The target is a GNAT family acetyltransferase from Lachnobacterium bovis, with the sequence: MLSYDDALNLNYYKKTTFTGWMQNMRFKIAKETNENDEDVFHAWIWQGPYIFALAPKDSFLEHFEPFNEDGRRATVDWINTEFEKNPLFYDKKICR

The starting design is an 88-residue minibinder: GIARELERLIREARRLRAAGDSRAGRVQHQAFEILEAAGLDEYAQLLTDLIDAAVFAPREYYRRELARLRRALRRRRPGFDIDVDLDD

In silico complex, binder last:
Amino acid sequence: MLSYDDALNLNYYKKTTFTGWMQNMRFKIAKETNENDEDVFHAWIWQGPYIFALAPKDSFLEHFEPFNEDGRRATVDWINTEFEKNPLFYDKKICR
Amino acid sequence: GIARELERLIREARRLRAAGDSRAGRVQHQAFEILEAAGLDEYAQLLTDLIDAAVFAPREYYRRELARLRRALRRRRPGFDIDVDLDD
């Protein structure tokens, strides 16, 4: 399970992204500005073992939240919920 | 020097990430802070991608990305070099 403390803070996301994994699930969290000029968290989930750049493009689950503390926590909650929902994430060793 | 400290943090972040250790993000953040203090934070995303590639990308992909980062850092700050190639 990804904890709120391990998901880094808002200032970190102003400069770069965070990628991680839980078993066979990979995830990425980024700050983006949407078409309405609003700052958001954009999160992706995909089945491992690939880095984001090499993952099959049609395999992403995506999620958006406001770029604030509540949104940060909601993004973590979404990642953990998706992990719990899908048994295919549980079974495979993601490291090579 | 600060390059040696950055090397240490990168190696630690790679190790923790490969182990699934929750401290990996905090160590990666410390490496980012070294870049920022050195005025090199425009390369923060390259550093982030490199640490992830160490665990989840082919070795040749990692080595090309490391070489790219090393070249960029040396051009921006002569004498600043990191050597964090994979051991095997």
């Amino acid at each position: 399970m990804l904890s709120y403390d391990d998901a880094l803070n808002l200032n970190y996301y102003k400069k770069t992204t965070f990628t991680g994994w839980m078993q066979n699930m990979r995830f990425k969290i980024a700050k983006e500005t949407n078409e309405n000029d609003e700052d958001v968290f954009h999160a992706w989930i995909w089945q491992g073992p690939y880095i984001f750049a090499l993952a099959p493009k049609d395999s992403f689950l995506e999620h958006f939240e406001p770029f604030n503390e509540d949104g940060r926590r909601a993004t973590v909650d979404w990642i953990n919920t998706e992990f719990e929902k899908n048994p295919l994430f549980y079974d495979k060793k993601i490291c090579r | 020097g600060i390059a040696r400290e950055l090397e240490r943090l990168i190696r630690e972040a790679r190790r923790l990430r490969a182990a699934g250790d929750s401290r990996a993000g905090r160590v990666q953040h410390q490496a980012f802070e070294i870049l920022e203090a050195a005025g090199l934070d425009e390369y923060a995303q390259l550093l982030t991608d490199l640490i992830d590639a160490a665990v989840f990308a082919p070795r040749e992909y990692y080595r090309r990305e490391l070489a790219r980062l090393r070249r960029a850092l040396r051009r921006r700050r002569p004498g600043f070099d990191i050597d964090v190639d994979l051991d095997d």

The target's site runs from a helix bearing Tyr12 and Lys15, through loop residues Thr16 and Thr17, to strands carrying Thr19, Trp21 and Arg26, with nonpolar Ile51 and Leu54 nearby. At the start, binder helix 2 meets the target helix, helix 3 follows the threonines toward target Trp21 and Arg26, and helices 1 and 4 add further contacts.

Every structure and outcome here reflects how a computational model sees the interface, and none comes from an experiment. Each variant is made from, and compared with, the parent sequence, meaning the best design so far. Edits always refer to the binder.

The variant p.Gly25Trp/p.Thr48Tyr is expected to bind about as well as the starting design. In helix 2, Gly25 hardly reaches the target, whereas tryptophan rests against target Asp6 and Phe18. In helix 3, Tyr48 trades threonine's hydrogen bond to target Thr16 for packing against Tyr12 and Thr16. The binder shifts and loses hydrogen bonds to target Thr19, which may cancel any benefit. Neither edit is kept.

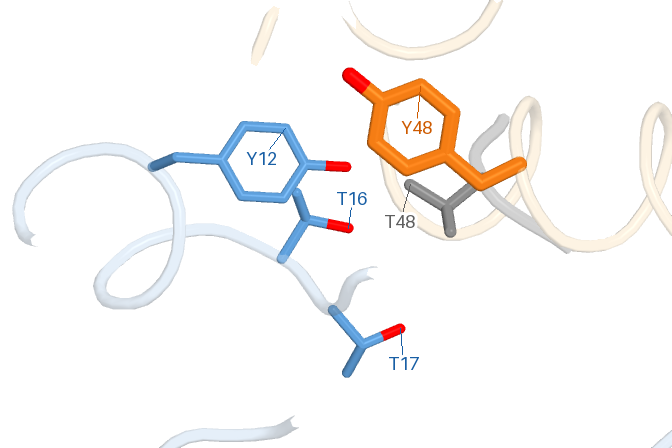
The p.Thr48Tyr edit beside target Tyr12, Thr16 and Thr17, with the old side chain gray, the new one orange and target residues blue. In every panel, a dashed line is a polar contact in that particular model; the text counts only contacts that most of the models share.

With p.Gln45Asp/p.Phe56Leu, both in helix 3, the design is expected to be a weaker binder. Gln45 hydrogen-bonds to target Thr16 and Thr17, but the shorter aspartate reaches only Thr16. Leu56 retains phenylalanine's contacts with target Trp21 and Arg26 while losing Ile94. The salt bridge from binder Asp52 to target Arg26 also disappears, and the pair is dropped.

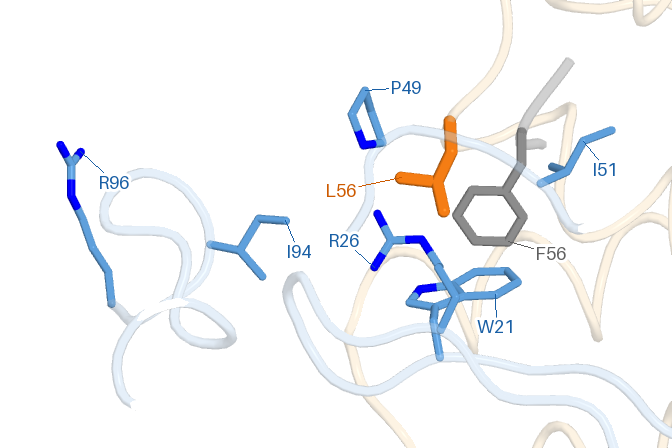
The p.Phe56Leu edit among target Trp21, Arg26, Ile51 and Ile94.

The edit p.Asp52Trp is expected to give a much weaker binder. From helix 3, Asp52 hydrogen-bonds to target Thr19 and pairs with the positive charge of target Arg26. Tryptophan removes the negative charge and adds considerable bulk. The variant cannot be placed reliably on the target, so its contacts are unknown.

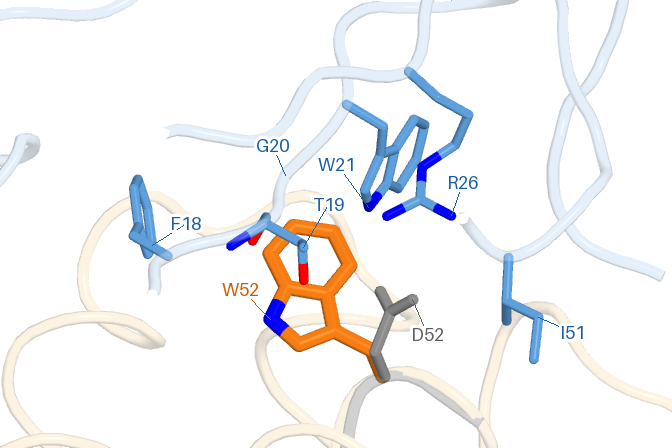
The p.Asp52Trp variant laid onto the parent sequence's pose, near target Thr19, Trp21 and Arg26.

A small polar residue at that position, p.Asp52Ser, is also expected to make a much weaker binder. Again no dependable pose emerges. Since serine adds no bulk, the likelier shared cause is loss of the carboxylate that links target Thr19 and Arg26. Asp52 stays.

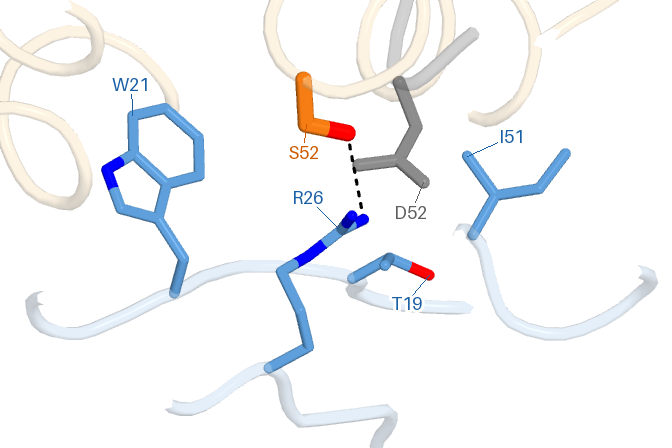
The p.Asp52Ser edit with target Thr19, Trp21, Arg26 and Ile51.

For p.Ala53Met/p.Ala57Met, the expectation is a much weaker binder. Ala53 in helix 3 only grazes target Ile51, while Ala57 in the following loop sits against it. Two long side chains may crowd this close approach, but the model settles on no trustworthy arrangement and neither edit can be singled out. Both alanines remain.

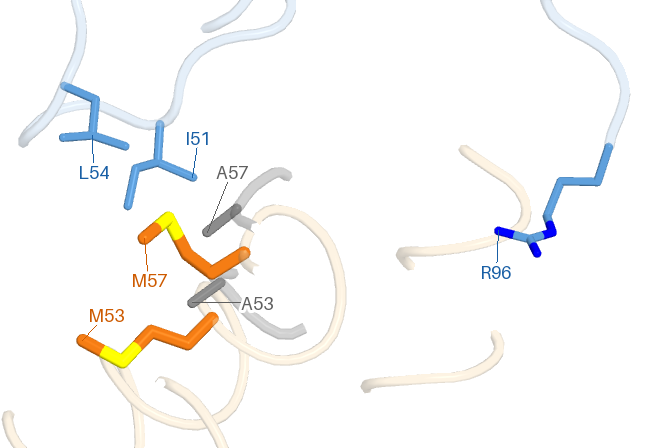
The p.Ala53Met/p.Ala57Met edits near target Ile51, Leu54 and Arg96.

On its own, p.Phe56Leu is expected to yield a weaker binder. Phenylalanine lies against target Trp21, Arg26 and Ile94, whereas leucine here touches Arg26 and Ile51. Binder Asp52 again loses its salt bridge, and binder Tyr61 leaves target Leu54. The flat aromatic ring, which is retained, may help hold target Arg26 where the aspartate can reach it.

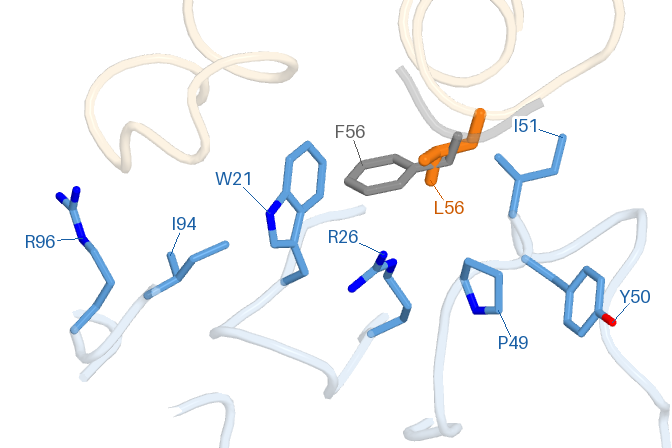
The p.Phe56Leu edit beside target Trp21, Arg26, Pro49, Ile51 and Ile94.

The charge reversal p.Glu33Arg, in helix 2, is expected to make a much stronger binder. Neither side chain holds a steady contact with the target, so direct contacts do not explain the gain. The pose does shift: binder Arg17 and Ser22 settle against target Trp21, and Arg17 moves its hydrogen bond from the backbone of target Thr19 to that of Gln23. Binder Gln28 and His29 let go of target Tyr12. This variant becomes the parent sequence.

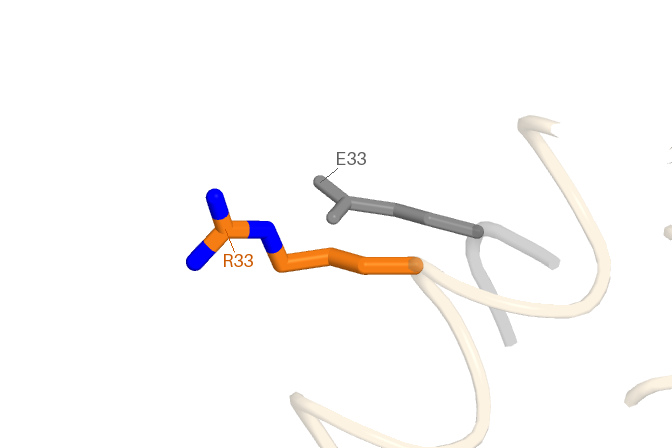
The p.Glu33Arg edit, with no target residue close enough to be drawn.

Against this new parent sequence, p.Ser22Ile/p.Ala53Phe is expected to be a much weaker binder. In the loop before helix 2, Ser22 touches target Trp21, but isoleucine turns to target Leu2 and Phe27. Phe53 makes fuller contact with target Ile51 than alanine does. Binder Ala24 leaves target Trp21 and binder Arg17 returns to target Thr19, suggesting that the new pose is partly undone. Both edits are discarded.

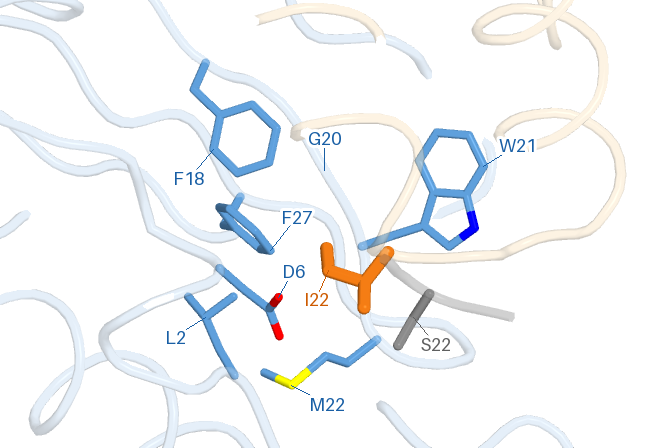
The p.Ser22Ile edit among target Leu2, Trp21, Met22 and Phe27.

In helix 2, p.His29Gln is expected to produce a much weaker binder. Histidine rests on target Leu8, while glutamine hydrogen-bonds to target Asn9 and leans on Tyr12. Meanwhile binder Ser22 and Ala24 lose target Trp21, and binder Arg17 comes close to the like charge of target Arg26. The new hydrogen bond apparently comes at the price of a less favorable pose, and His29 stays.

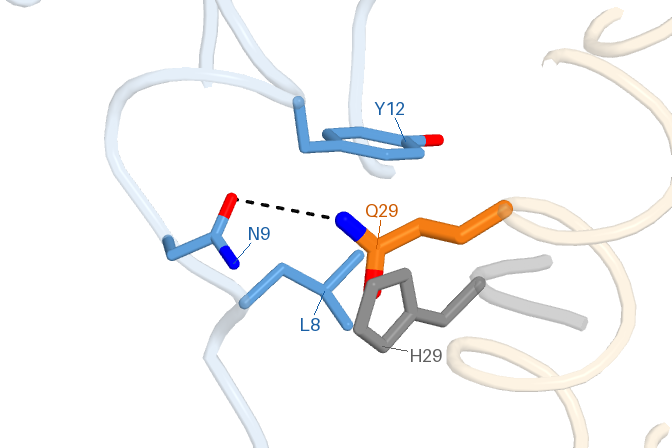
The p.His29Gln edit next to target Leu8, Asn9 and Tyr12.

The pair p.Arg17Tyr/p.Arg26Gly leaves expected binding about the same. In helix 1, Tyr17 still covers target Trp21 but lacks arginine's hydrogen bond to the Gln23 backbone. Binder Arg26, in helix 2, only brushes target Asp6, so glycine gives up little contact. The backbone of binder Asp21 gains a hydrogen bond to target Trp21, perhaps compensating. The parent sequence is unchanged.

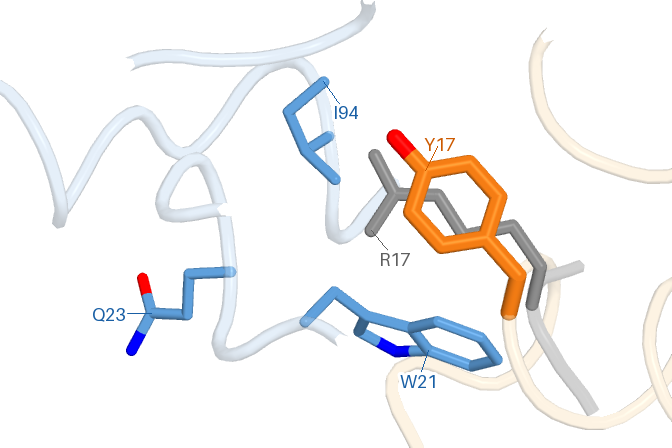
The p.Arg17Tyr edit with target Trp21, Gln23 and Ile94.

With p.Arg26Tyr, the binder is expected to be neither appreciably stronger nor weaker. Tyrosine finds no lasting partner in place of the marginal contact with target Asp6. Binder Asp21 and Ser22 gain hydrogen bonds to target Trp21 without evident benefit. Binder position 26 appears tolerant, and the edit is not carried forward.

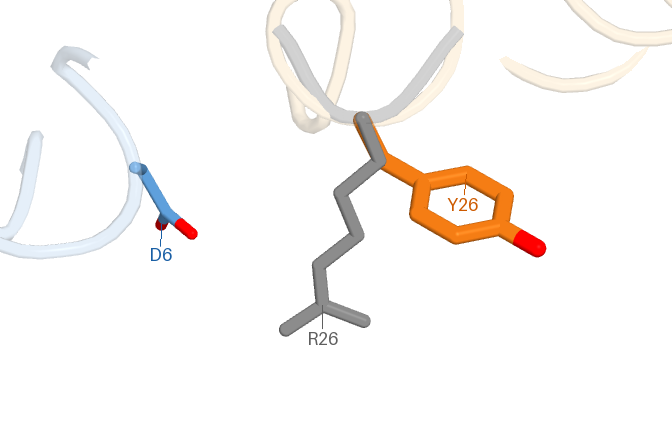
The p.Arg26Tyr edit near target Asp6.

Combining p.Ser22Ile/p.Asp52Phe is expected to give a much weaker binder. Ile22 again leaves target Trp21 for Leu2. Phe52 spreads over target Thr19, Gly20, Trp21 and Ile51, but cannot supply aspartate's hydrogen bond or salt bridge, and binder Arg17 loses target Trp21 and Gln23. Nonpolar contact seems a poor substitute for those polar links, although either edit could be responsible. Neither is kept.

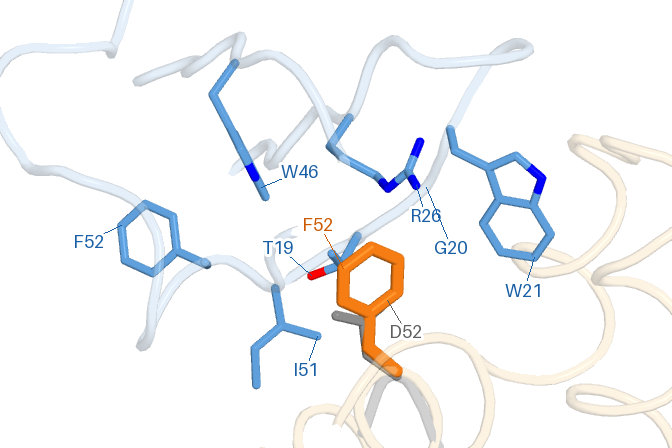
The p.Asp52Phe edit among target Thr19, Gly20, Trp21, Arg26 and Ile51.

The variant p.Asp21Ala/p.Phe56Ile is expected to be a much weaker binder. Loop residue Asp21 scarcely meets target Trp21, while Ala21 hydrogen-bonds to it through its backbone. The branched Ile56 keeps target Pro49 but exchanges Trp21 and Arg26 for Ile51 and Cys95, and binder Arg17 also loses target Trp21. This fits a preference for a ring at position 56, though the alanine may contribute. The pair is dropped.

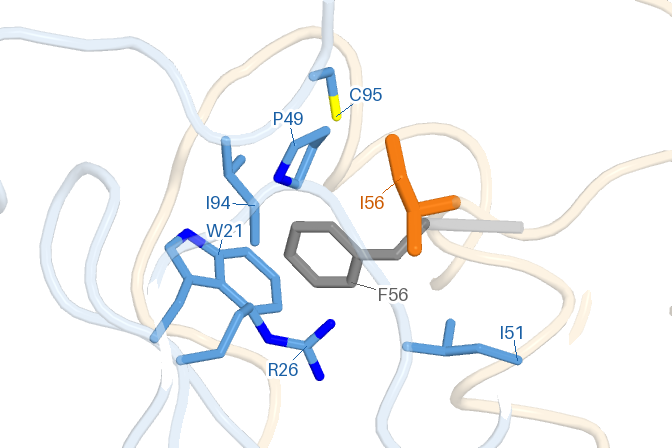
The p.Phe56Ile edit beside target Trp21, Arg26, Pro49, Ile51 and Cys95.

In the loop after helix 3, p.Ala57Leu is expected to make a weaker binder. Both side chains touch target Ile51, and contacts are even gained elsewhere, including binder Ser22 with target Met22. The contacts do not explain the decline, and alanine is retained.

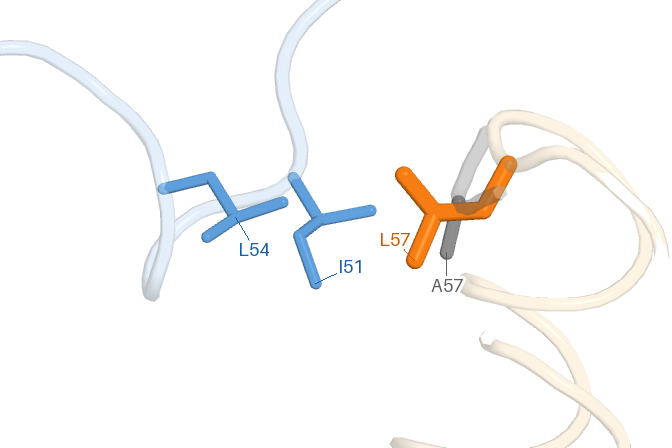
The p.Ala57Leu edit with target Ile51 and Leu54.

With p.Ser22Asn/p.Leu47Ala, the design is expected to be a stronger binder. Asn22 keeps serine's contact with target Trp21 and extends to Met22, while the backbone of binder Asp21 hydrogen-bonds to target Trp21. Position 47, in helix 3, has no persistent target contact as either leucine or alanine. A better-fitting loop is plausible, but the edits are not tested apart. Both join Arg33 in the parent sequence.

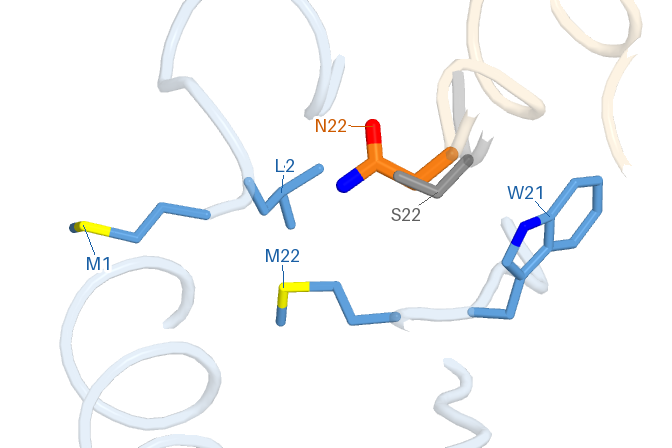
The p.Ser22Asn edit near target Met1, Leu2, Trp21 and Met22.

On that background, p.Ala57Phe is expected to yield a weaker binder. The ring loses alanine's contact with target Ile51 and finds no steady replacement, while binder Asp52 no longer packs against target Thr19. Together with the leucine and methionine variants, this suggests that a small residue suits the loop. Ala57 stays.

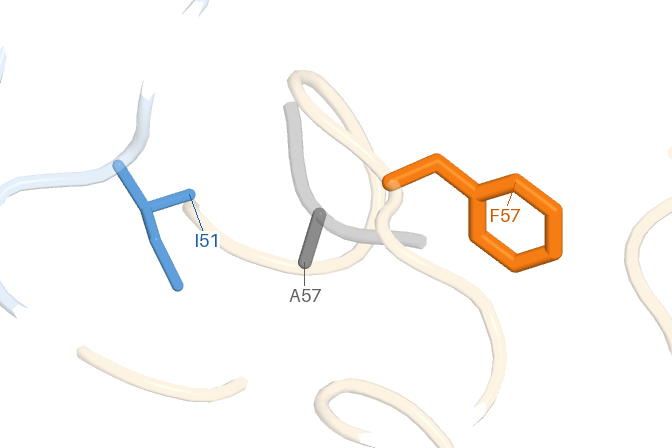
The p.Ala57Phe edit beside target Ile51.

For p.Phe56Gln, a weaker binder is expected. Glutamine hydrogen-bonds to target Arg26 and touches Ile51, but gives up the ring's contacts with target Trp21 and Pro49. Binder Asp52 also loses its packing on target Thr19. The hydrogen bond apparently does not repay the lost aromatic surface, so phenylalanine remains.

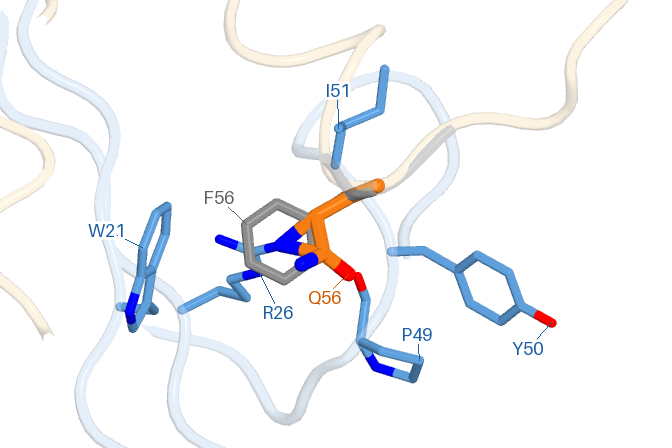
The p.Phe56Gln edit among target Trp21, Arg26, Pro49 and Ile51.

The best design overall carries p.Ser22Asn/p.Glu33Arg/p.Leu47Ala, has a confidently predicted interface, and is expected to be a much stronger binder than the starting design: GIARELERLIREARRLRAAGDNRAGRVQHQAFRILEAAGLDEYAQLATDLIDAAVFAPREYYRRELARLRRALRRRRPGFDIDVDLDD

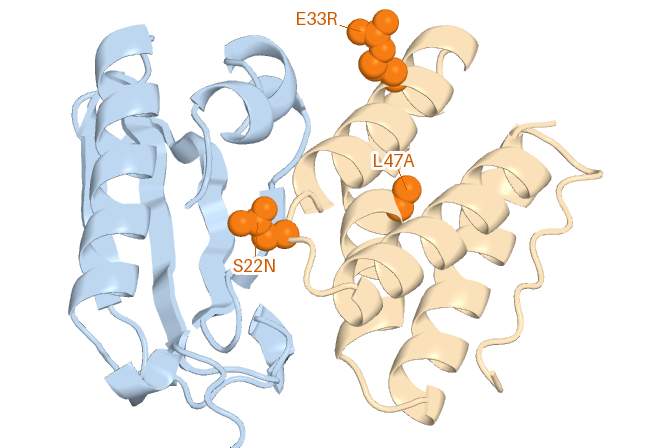
The whole final complex, with the target pale blue, the binder pale orange and the side chains changed by p.Ser22Asn/p.Glu33Arg/p.Leu47Ala as orange spheres.

The predictions favor a binder whose helix 3 presents aspartate at 52 to target Thr19 and Arg26, and phenylalanine at 56 to target Trp21, Arg26 and Pro49, followed by a small alanine at 57 against target Ile51. They also favor a pose that gathers binder Arg17, Asp21, Asn22 and Ala24 around target Trp21, with binder His29 on target Leu8. That pose first brings a gain with Arg33, which seems to act indirectly, and compact, polar Asn22 is favored in combination with Ala47.

Binder Asp41 pairs with target Lys15, binder Gln28, Gln45 and Thr48 hydrogen-bond to the target's threonines, and binder Phe32 and Tyr61 add aromatic packing, though none of these is tested alone. Binder position 26 tolerates change, and 17 accepts tyrosine in the one combination tried. The predictions disfavor removing the charge at 52, replacing the ring at 56 with an aliphatic or amide side chain, enlarging 57 and putting glutamine at 29. Isoleucine at 22 and bulky residues at 53 are also suspect, but appear only in paired edits.